Antibody variants against a tail protein

The target was a tail protein with this sequence: MIFSDILNFMDGEAVKLGLPIYFGDNYTVNEMVNDISGMFLTFDIPDGGMSKLPPATRKYNVVLQCLDKSYYMEDNAAELDTLVRTDLALNKLMSTFVCHFEVDGLIFRKVQNIYDSKKSGWQVTFSVSDDLLNYG

The starting binder was an antibody Fv, numbered sequentially along each chain: VH: QVQLVQSGAEVKKPGASVKVSCKASGYNITQYALHWVRQAPGQGLEWMGYIQPNFDSTKYNEKFKGKATMTSDTSASTAYMELSSLRSDDTAVYYCARMDYGNSDSSVYWGQGTTVTVSS VL: DIVMTQSPSTLSASVGDRVTITCKASQSISGWLAWYQQKPGKAPKLLISDASRLASGVPSRFSGSGSGTEFTLTISSLQPDDFATYFCQQYNKAPLTFGQGTKLEIK

A model of the two together, with the target as the first chain:
């Protein structure tokens, strides 16, 4: 099942990068990351779609973030450093992700000063397709 | 000041089991995967697997599946690896390690190693 | 499993020499490769990650290069502290695998 494959892939990639990883929506993640002191990953699969026409496909919409401590409106140089480092890590992860899954609609977005513990970095959104008729 | 401190050396007879501990300090062990690696006398290093408590996941090298069991006690900040049905070729130094290859510091932290000797 | 093969198995050199150790992967590992130093009775010490990125606190005389299947560790000017065993490790795909090691001995 492609959903569990996405979860297993993200687990392995987080281990490979040596980064903490948290699955969940914004409310769940907000509570989990209060005591993180370094760079980390979050991801969620909030929704998806299914093609009604042959070949039938199922899509999973993925929201993936790489974040670290925010210095937004406090120290511009430190904030830039956070953005550069999170961008590099996220790009390393995505370079392997696109080799293992059929990915569409990659959009990168800078996020700054999010969550109660104030984090900054990058978010990528995309969809992953599964061809239900091929079962392969 | 991340530190991994392992339990002391063990001498066991064939067929017994042993449980090696790895106590972490300086970080929350639920946040990072912890790897287990062994080194037989005069030999290279073999990756045994990892445990990632935050994701409630373990991954074993197939060679050690059924031989090794990795667990953690997050309230004690301690990871464990149990080896069952010990044989003489299980004699090795066993390490726990946190491998932060993707972090900007490229920091890797190793325990001091635990020598397990299996002899009749 | 990805087999990592190092050459040479043993290398004799003098202080001040430039030495090169090669690691070959049985299939592409892109740049997911680390280099370690290990002295007898000690845990391994990370030198290089991502094929070429120097670990914190490691002297600049150590460098790494390569991608795909062939990788090189270079020590530009050997110091007495550098006599040890060196090995590569891939982390592209589980099971993580190590090279068999290269023992660097004083000539």
């Amino acid at each position: 099942m492609i959903f569990s494959d996405i979860l297993n892939f993200m687990d392995g990639e987080a281990v490979k990068l040596g980064l903490p990883i948290y699955f969940g929506d914004n409310y769940t993640v907000n509570e989990m990351v209060n005591d993180i002191s370094g760079m980390f990953l979050t991801f969620d699969i909030p929704d998806g779609g299914m093609s009604k026409l042959p070949p039938a496909t199922r899509k999973y919409n993925v929201v993936l973030q790489c974040l670290d401590k925010s210095y937004y409106m406090e120290d511009n140089a430190a904030e830039l450093d956070t953005l550069v480092r999170t961008d590099l890590a996220l790009n390393k992860l995505m370079s392997t992700f696109v080799c293992h899954f059929e990915v569409d609609g990659l959009i990168f977005r800078k996020v700054q000063n999010i969550y109660d513990s104030k984090k900054s970095g990058w978010q990528v959104t995309f969809s992953v397709s599964d061809d239900l008729l091929n079962y392969g | 000041q991340v530190q991994l401190v392992q339990s002391g050396a063990e001498v066991k007879k064939p067929g017994a089991s042993v449980k090696v501990s790895c106590k972490a300090s300086g970080y929350n062990i639920t946040q990072y995967a912890l790897h287990w690696v062994r080194q037989a006398p005069g030999q290279g290093l073999e990756w045994m697997g990892y445990i990632q408590p935050n994701f409630d996941s373990t991954k074993y090298n197939e060679k050690f599946k059924g031989k090794a069991t990795m667990t953690s006690d997050t309230s004690a900040s301690t990871a464990y690896m149990e080896l069952s049905s010990l044989r003489s070729d299980d004699t090795a130094v066993y390490y726990c390690a946190r491998m932060d290859y993707g972090n900007s510091d490229s920091s890797v932290y190793w325990g001091q190693g635990t020598t397990v000797t299996v002899s009749s | 499993d990805i087999v990592m093969t190092q050459s040479p198995s043993t290398l004799s050199a003098s202080v001040g020499d430039r030495v090169t150790i090669t690691c070959k992967a049985s299939q592409s590992i892109s740049g997911w490769l680390a280099w370690y130093q290990q002295k007898p009775g000690k845990a391994p010490k990370l030198l290089i990650s991502d094929a070429s990125r120097l670990a914190s606190g490691v002297p600049s005389r150590f460098s790494g290069s390569g991608s795909g299947t062939e990788f090189t560790l270079t020590i530009s000017s050997l110091q007495p502290d550098d006599f040890a065993t060196y090995f590569c490790q891939q982390y592209n795909k589980a099971p993580l695998t190590f090279g068999q090691g290269t023992k660097l001995e004083i000539k």

Every structure and every effect on binding described here came from computation, not from an experiment.

The first variant combined heavy Ser57Asn with light Tyr91Phe, and its predicted binding showed a loss relative to the starting design. Heavy Ser57 had hydrogen-bonded to target Asp11, while light Tyr91 had only grazed target Lys16. The variant could not be placed reliably on the target, so its contacts offered no explanation. The starting design remained the template, the best design so far and the basis for the next variant.

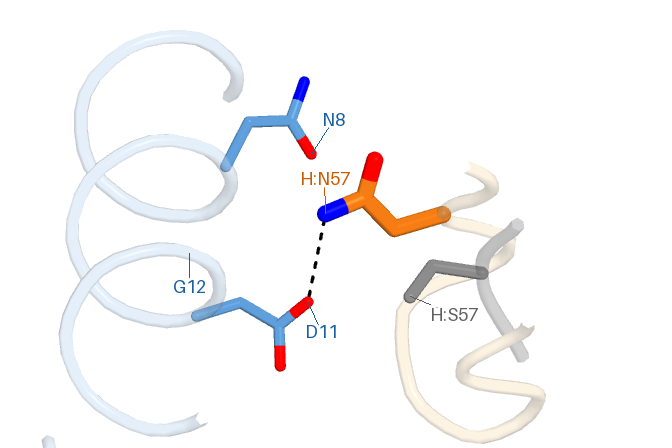
Heavy Ser57Asn, with the old side chain in gray, the new one in orange, and target Asn8, Asp11 and Gly12 in blue. Throughout, dashed lines are the polar contacts of just the one model drawn; the discussion ignores those that don't recur across predictions.

Once light Leu96Tyr was in the sequence, predicted affinity was much higher. The leucine, in CDR-L3, had made no consistent contact with the target, whereas the tyrosine rested against target Lys16. The larger ring probably bridged a gap, and aromatic rings are good partners for the long side chain of lysine. This variant became the template.

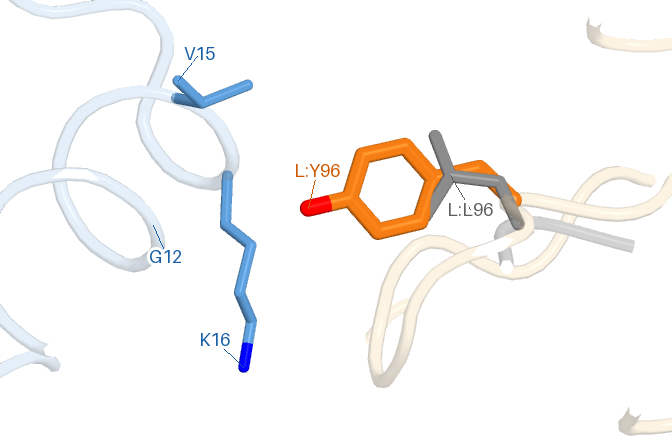
Light Leu96Tyr with target Gly12, Val15 and Lys16.

Carrying heavy Phe55Tyr and heavy Asn103Met, the binder was predicted to bind worse than the template. In CDR-H2, Phe55 had nestled against target Asp11, Ile21 and Phe43; the tyrosine instead lay against target Phe23 and hydrogen-bonded to its backbone. In CDR-H3, Met103 met target Ala89 in place of the asparagine's faint contacts with target Leu17, Leu19 and Met39. Heavy Asn54 also lost touch with target Tyr22. The added hydroxyl may have drawn the ring away from a hydrophobic patch, but either replacement could have been responsible, and neither was kept.

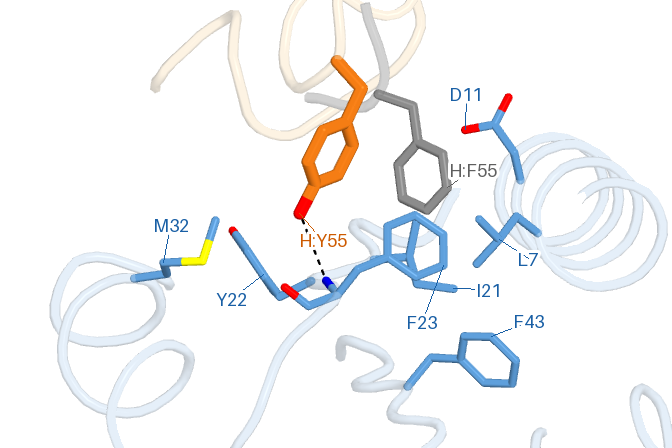
Heavy Phe55Tyr with target residues including Asp11, Ile21, Phe23 and Phe43.

With heavy Gln31Asp and heavy Phe55Ile in place, the binder underperformed the template in the predictions. In CDR-H1, Asp31 kept the glutamine's contact with target Pro20 and traded the one with Ile36 for a hydrogen bond to Tyr22. Heavy Ile55 still met target Asp11, which gained a hydrogen bond from heavy Tyr50, but it missed target Ile21 and Phe43. The lost hydrophobic packing plausibly outweighed the new polar contacts, and the template stayed as it was.

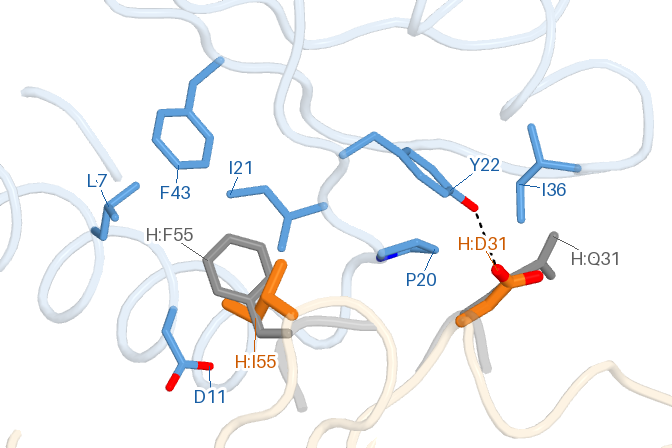
Heavy Gln31Asp and Phe55Ile with target residues including Asp11, Pro20, Ile21, Tyr22 and Phe43.

When heavy Gln31Asp was paired with heavy Tyr101Leu, the result was a gain in predicted binding. Heavy Asp31 again touched target Pro20 and hydrogen-bonded to target Tyr22, a natural partner for a carboxylate. Heavy Leu101, like the tyrosine before it, only skimmed target Lys16, Leu17 and Gly18, but its CDR-H3 neighbors changed their bonding. The backbone of heavy Gly102 switched from the backbone of target Leu17 to that of Lys16 and also bonded to target Lys92, while heavy Asn103 took up the Leu17 backbone. Heavy Asn54 lost its contact with target Tyr22. Neither replacement could be credited alone, and both entered the template.

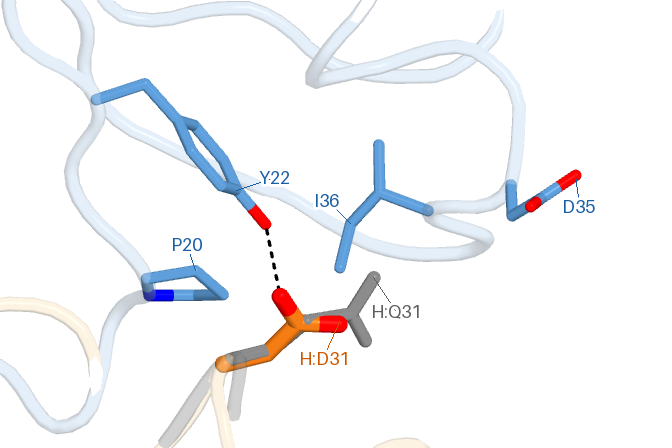
Heavy Gln31Asp with target Pro20, Tyr22, Asp35 and Ile36.

After heavy Phe55Ala and heavy Gly102Ser were introduced, computed affinity was far lower. Alanine kept only a trace of contact with target Asp11 and none with Ile21 or Phe43. Serine leaned on target Leu17 but lacked the glycine's backbone hydrogen bonds to target Lys16 and Lys92. The binder shifted, and the hydrogen bonds from heavy Gln52 to target Asp11 and from heavy Asn103 to target Leu17 disappeared. Losing the ring, the glycine's flexibility, or both may have unseated it. The pair was dropped.

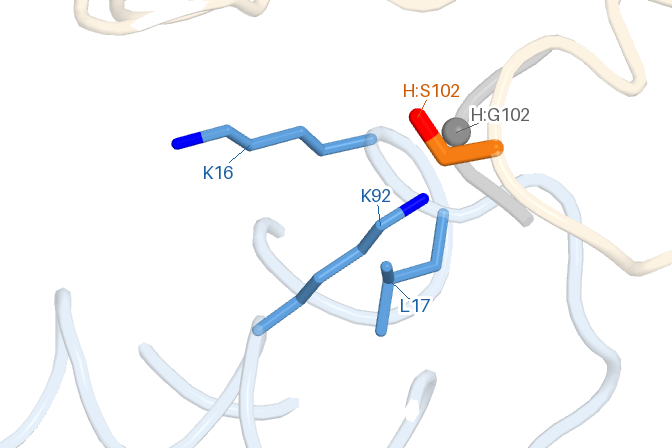
Heavy Gly102Ser with target Lys16, Leu17 and Lys92.

Bearing heavy Tyr32Met and heavy Tyr50Ile, the binder was expected to bind much worse than the template. The tyrosines, in CDR-H1 and CDR-H2, had packed against target Pro20 and Val15 respectively. Their broad rings may have covered these nonpolar residues better than aliphatic chains could, but there was no dependable model of the new complex to confirm this. The template was retained.

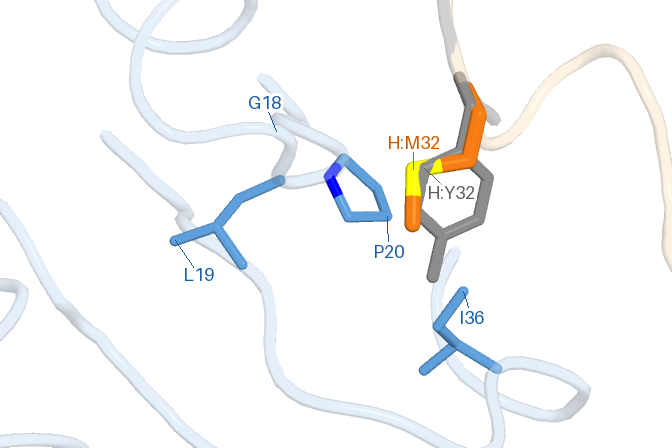
Heavy Tyr32Met, with the variant overlaid on the template's pose, beside target Gly18, Leu19, Pro20 and Ile36.

With heavy Gln52Asn and heavy Asn54Met in CDR-H2, the binder outperformed the template in modelled binding. The shorter Asn52 preserved the hydrogen bond to target Asp11 and added packing against target Val15. Heavy Met54 gave up a hydrogen bond to the backbone of target Ile21 and settled against target Tyr22, the kind of ring that methionine's flexible, sulfur-containing chain often favors. Added nonpolar contact at either position could explain the gain, and both replacements were carried forward.

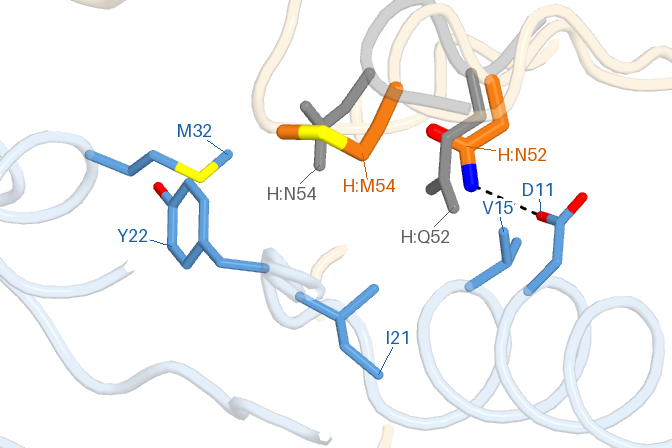
Heavy Gln52Asn and Asn54Met with target Asp11, Val15, Ile21, Tyr22 and Met32.

For the light Asn92Asp variant, predicted binding was roughly on a par with the template. This CDR-L3 residue kept its backbone hydrogen bond to target Lys16, and its side-chain hydrogen bond to that lysine became a salt bridge. The cost of stripping water from a charged group may have offset the added attraction. The template kept its asparagine.

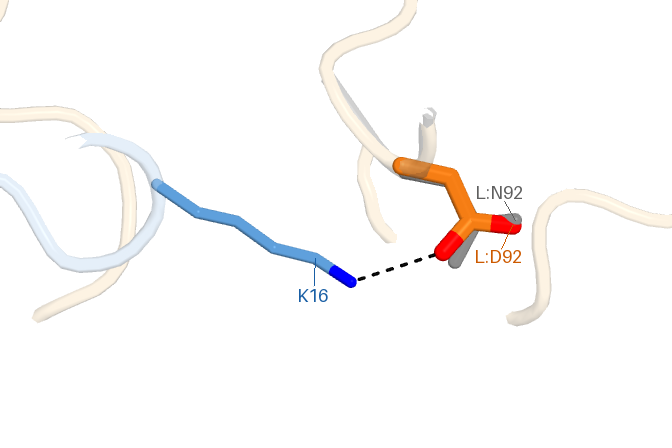
Light Asn92Asp with target Lys16.

Once heavy Ser57Asn was introduced on its own, expected affinity was lower. The asparagine hydrogen-bonded to target Asp11, as serine had, and also pressed against it. Meanwhile, the packing of heavy Asn52 moved from target Val15 to Asp11. The larger residue may have crowded this part of CDR-H2 at the expense of a nonpolar contact, and serine stayed.

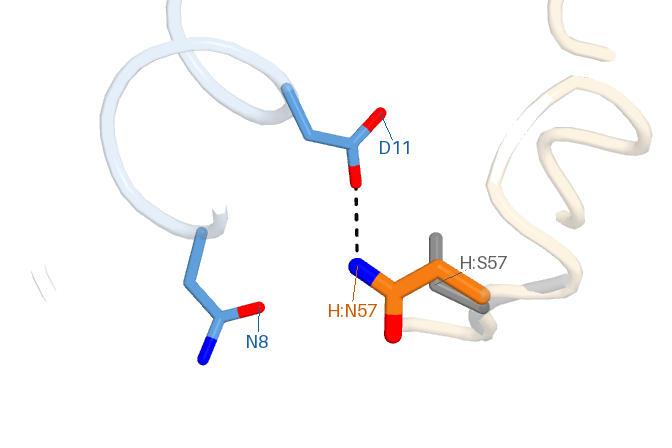
Heavy Ser57Asn with target Asn8 and Asp11.

Carrying heavy Met54Leu, the binder was predicted to bind less well than the template. Leucine retained the contact with target Tyr22 and added one with target Ile21, so the contacts alone did not explain the loss. The unbranched methionine, which was kept, perhaps fitted the ring better.

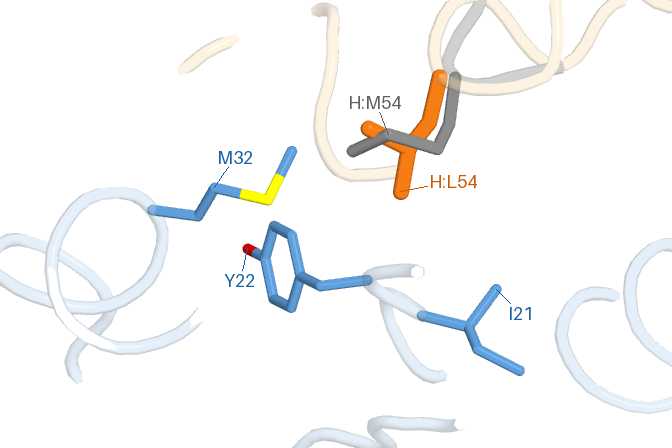
Heavy Met54Leu with target Ile21, Tyr22 and Met32.

With heavy Asp100Tyr in place, the binder fell far short of the template in computed binding. The aspartate, in CDR-H3, had sat against target Gly18, whereas the tyrosine found no lasting partner. The binder moved on the target, and heavy Asn103 lost its contact with target Leu19. A bulky ring probably could not fit so close to the target's loop, and it was not adopted.

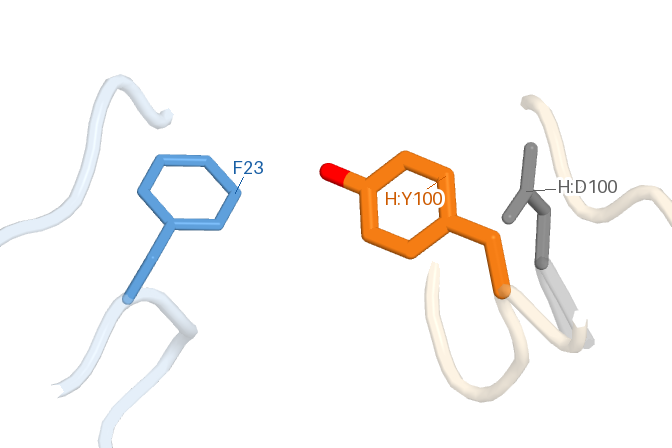
Heavy Asp100Tyr, with the template overlaid on the variant's pose, shown with target Phe23.

For the variant with heavy Asp31Leu and light Asn92Tyr, the result was a loss in predicted binding. Heavy Leu31 lay against target Pro20, giving up the aspartate's hydrogen bond and packing with target Tyr22. Light Tyr92 kept the backbone hydrogen bond to target Lys16 but not the side-chain one. Elsewhere, heavy Met54 gained contact with target Ile21 and light Tyr96 regained it with target Lys16, while heavy Asn103 parted from target Leu19. The missing hydrogen bonds were a plausible cause, though the replacements were not tested separately. Neither was kept.

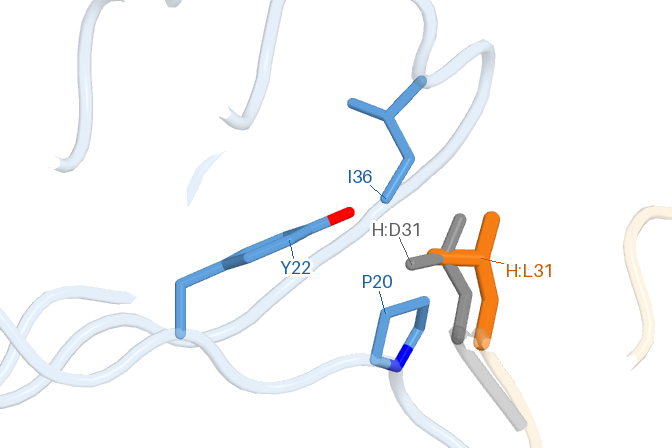
Heavy Asp31Leu with target Pro20, Tyr22 and Ile36.

Once heavy Phe55Ile and heavy Ser57Leu were in the sequence, modelled affinity was lower. Isoleucine merely brushed target Asp11 and Phe23, where phenylalanine had packed against target Asp11 and Ile21. Leucine touched Asp11 but could not supply serine's hydrogen bond. Heavy Tyr50 gained a bond to that aspartate, yet packing was lost between heavy Asp31 and target Tyr22, and between heavy Asn52 and target Val15. Two aliphatic residues apparently suited this mixed surface less well than a ring and a small hydroxyl, and the template stood.

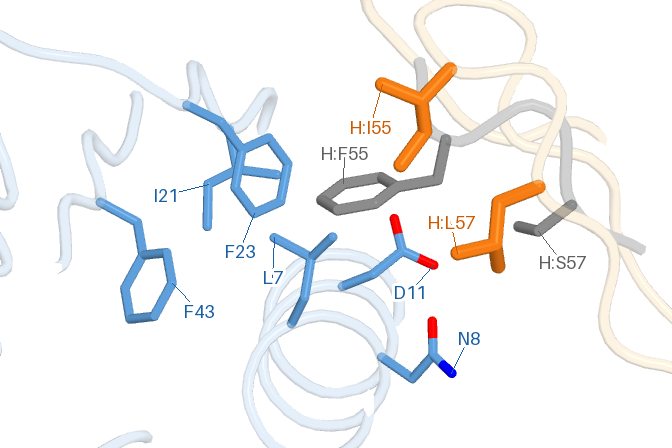
Heavy Phe55Ile and Ser57Leu with target residues including Asp11, Ile21, Phe23 and Phe43.

The best design overall carried light Leu96Tyr and heavy Gln31Asp, Gln52Asn, Asn54Met and Tyr101Leu, and it was predicted to bind far better than the starting design.

Its sequence was: VH: QVQLVQSGAEVKKPGASVKVSCKASGYNITDYALHWVRQAPGQGLEWMGYINPMFDSTKYNEKFKGKATMTSDTSASTAYMELSSLRSDDTAVYYCARMDLGNSDSSVYWGQGTTVTVSS VL: DIVMTQSPSTLSASVGDRVTITCKASQSISGWLAWYQQKPGKAPKLLISDASRLASGVPSRFSGSGSGTEFTLTISSLQPDDFATYFCQQYNKAPYTFGQGTKLEIK

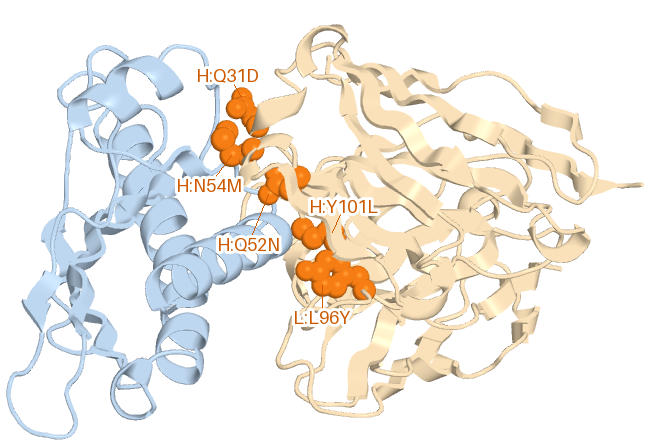
The whole final complex, with the target in pale blue, the binder in pale orange, and side chains that differ from the start as orange spheres.

Around target Asp11, Val15 and Ile21, the predictions favored compact hydrogen-bonding residues, heavy Asn52 and Ser57, beside the rings of heavy Tyr50 and Phe55. Near target Pro20 and Tyr22, they favored aromatic heavy Tyr32, the hydrogen-bond acceptor heavy Asp31, and flexible heavy Met54. Along target Lys16 to Leu19, small heavy Asp100 and Gly102 were preferred, probably because they let CDR-H3 lie close enough for backbone hydrogen bonds. Target Lys16 accepted either asparagine or aspartate at light 92, and tyrosine at light 96 gave the clearest single gain, although its contact with that lysine did not persist in every model. Light Trp32 and Asp50, never varied, supplied packing and a salt bridge at target Lys92.

The predictions argued against a bulky ring at heavy 100, leucine at heavy 54 and larger residues at heavy 57. Variants that replaced heavy Tyr32, Tyr50, Phe55 or Gly102, or put leucine at heavy 31 or tyrosine at light 92, also fared worse, though each of those replacements was only tested as one of a pair.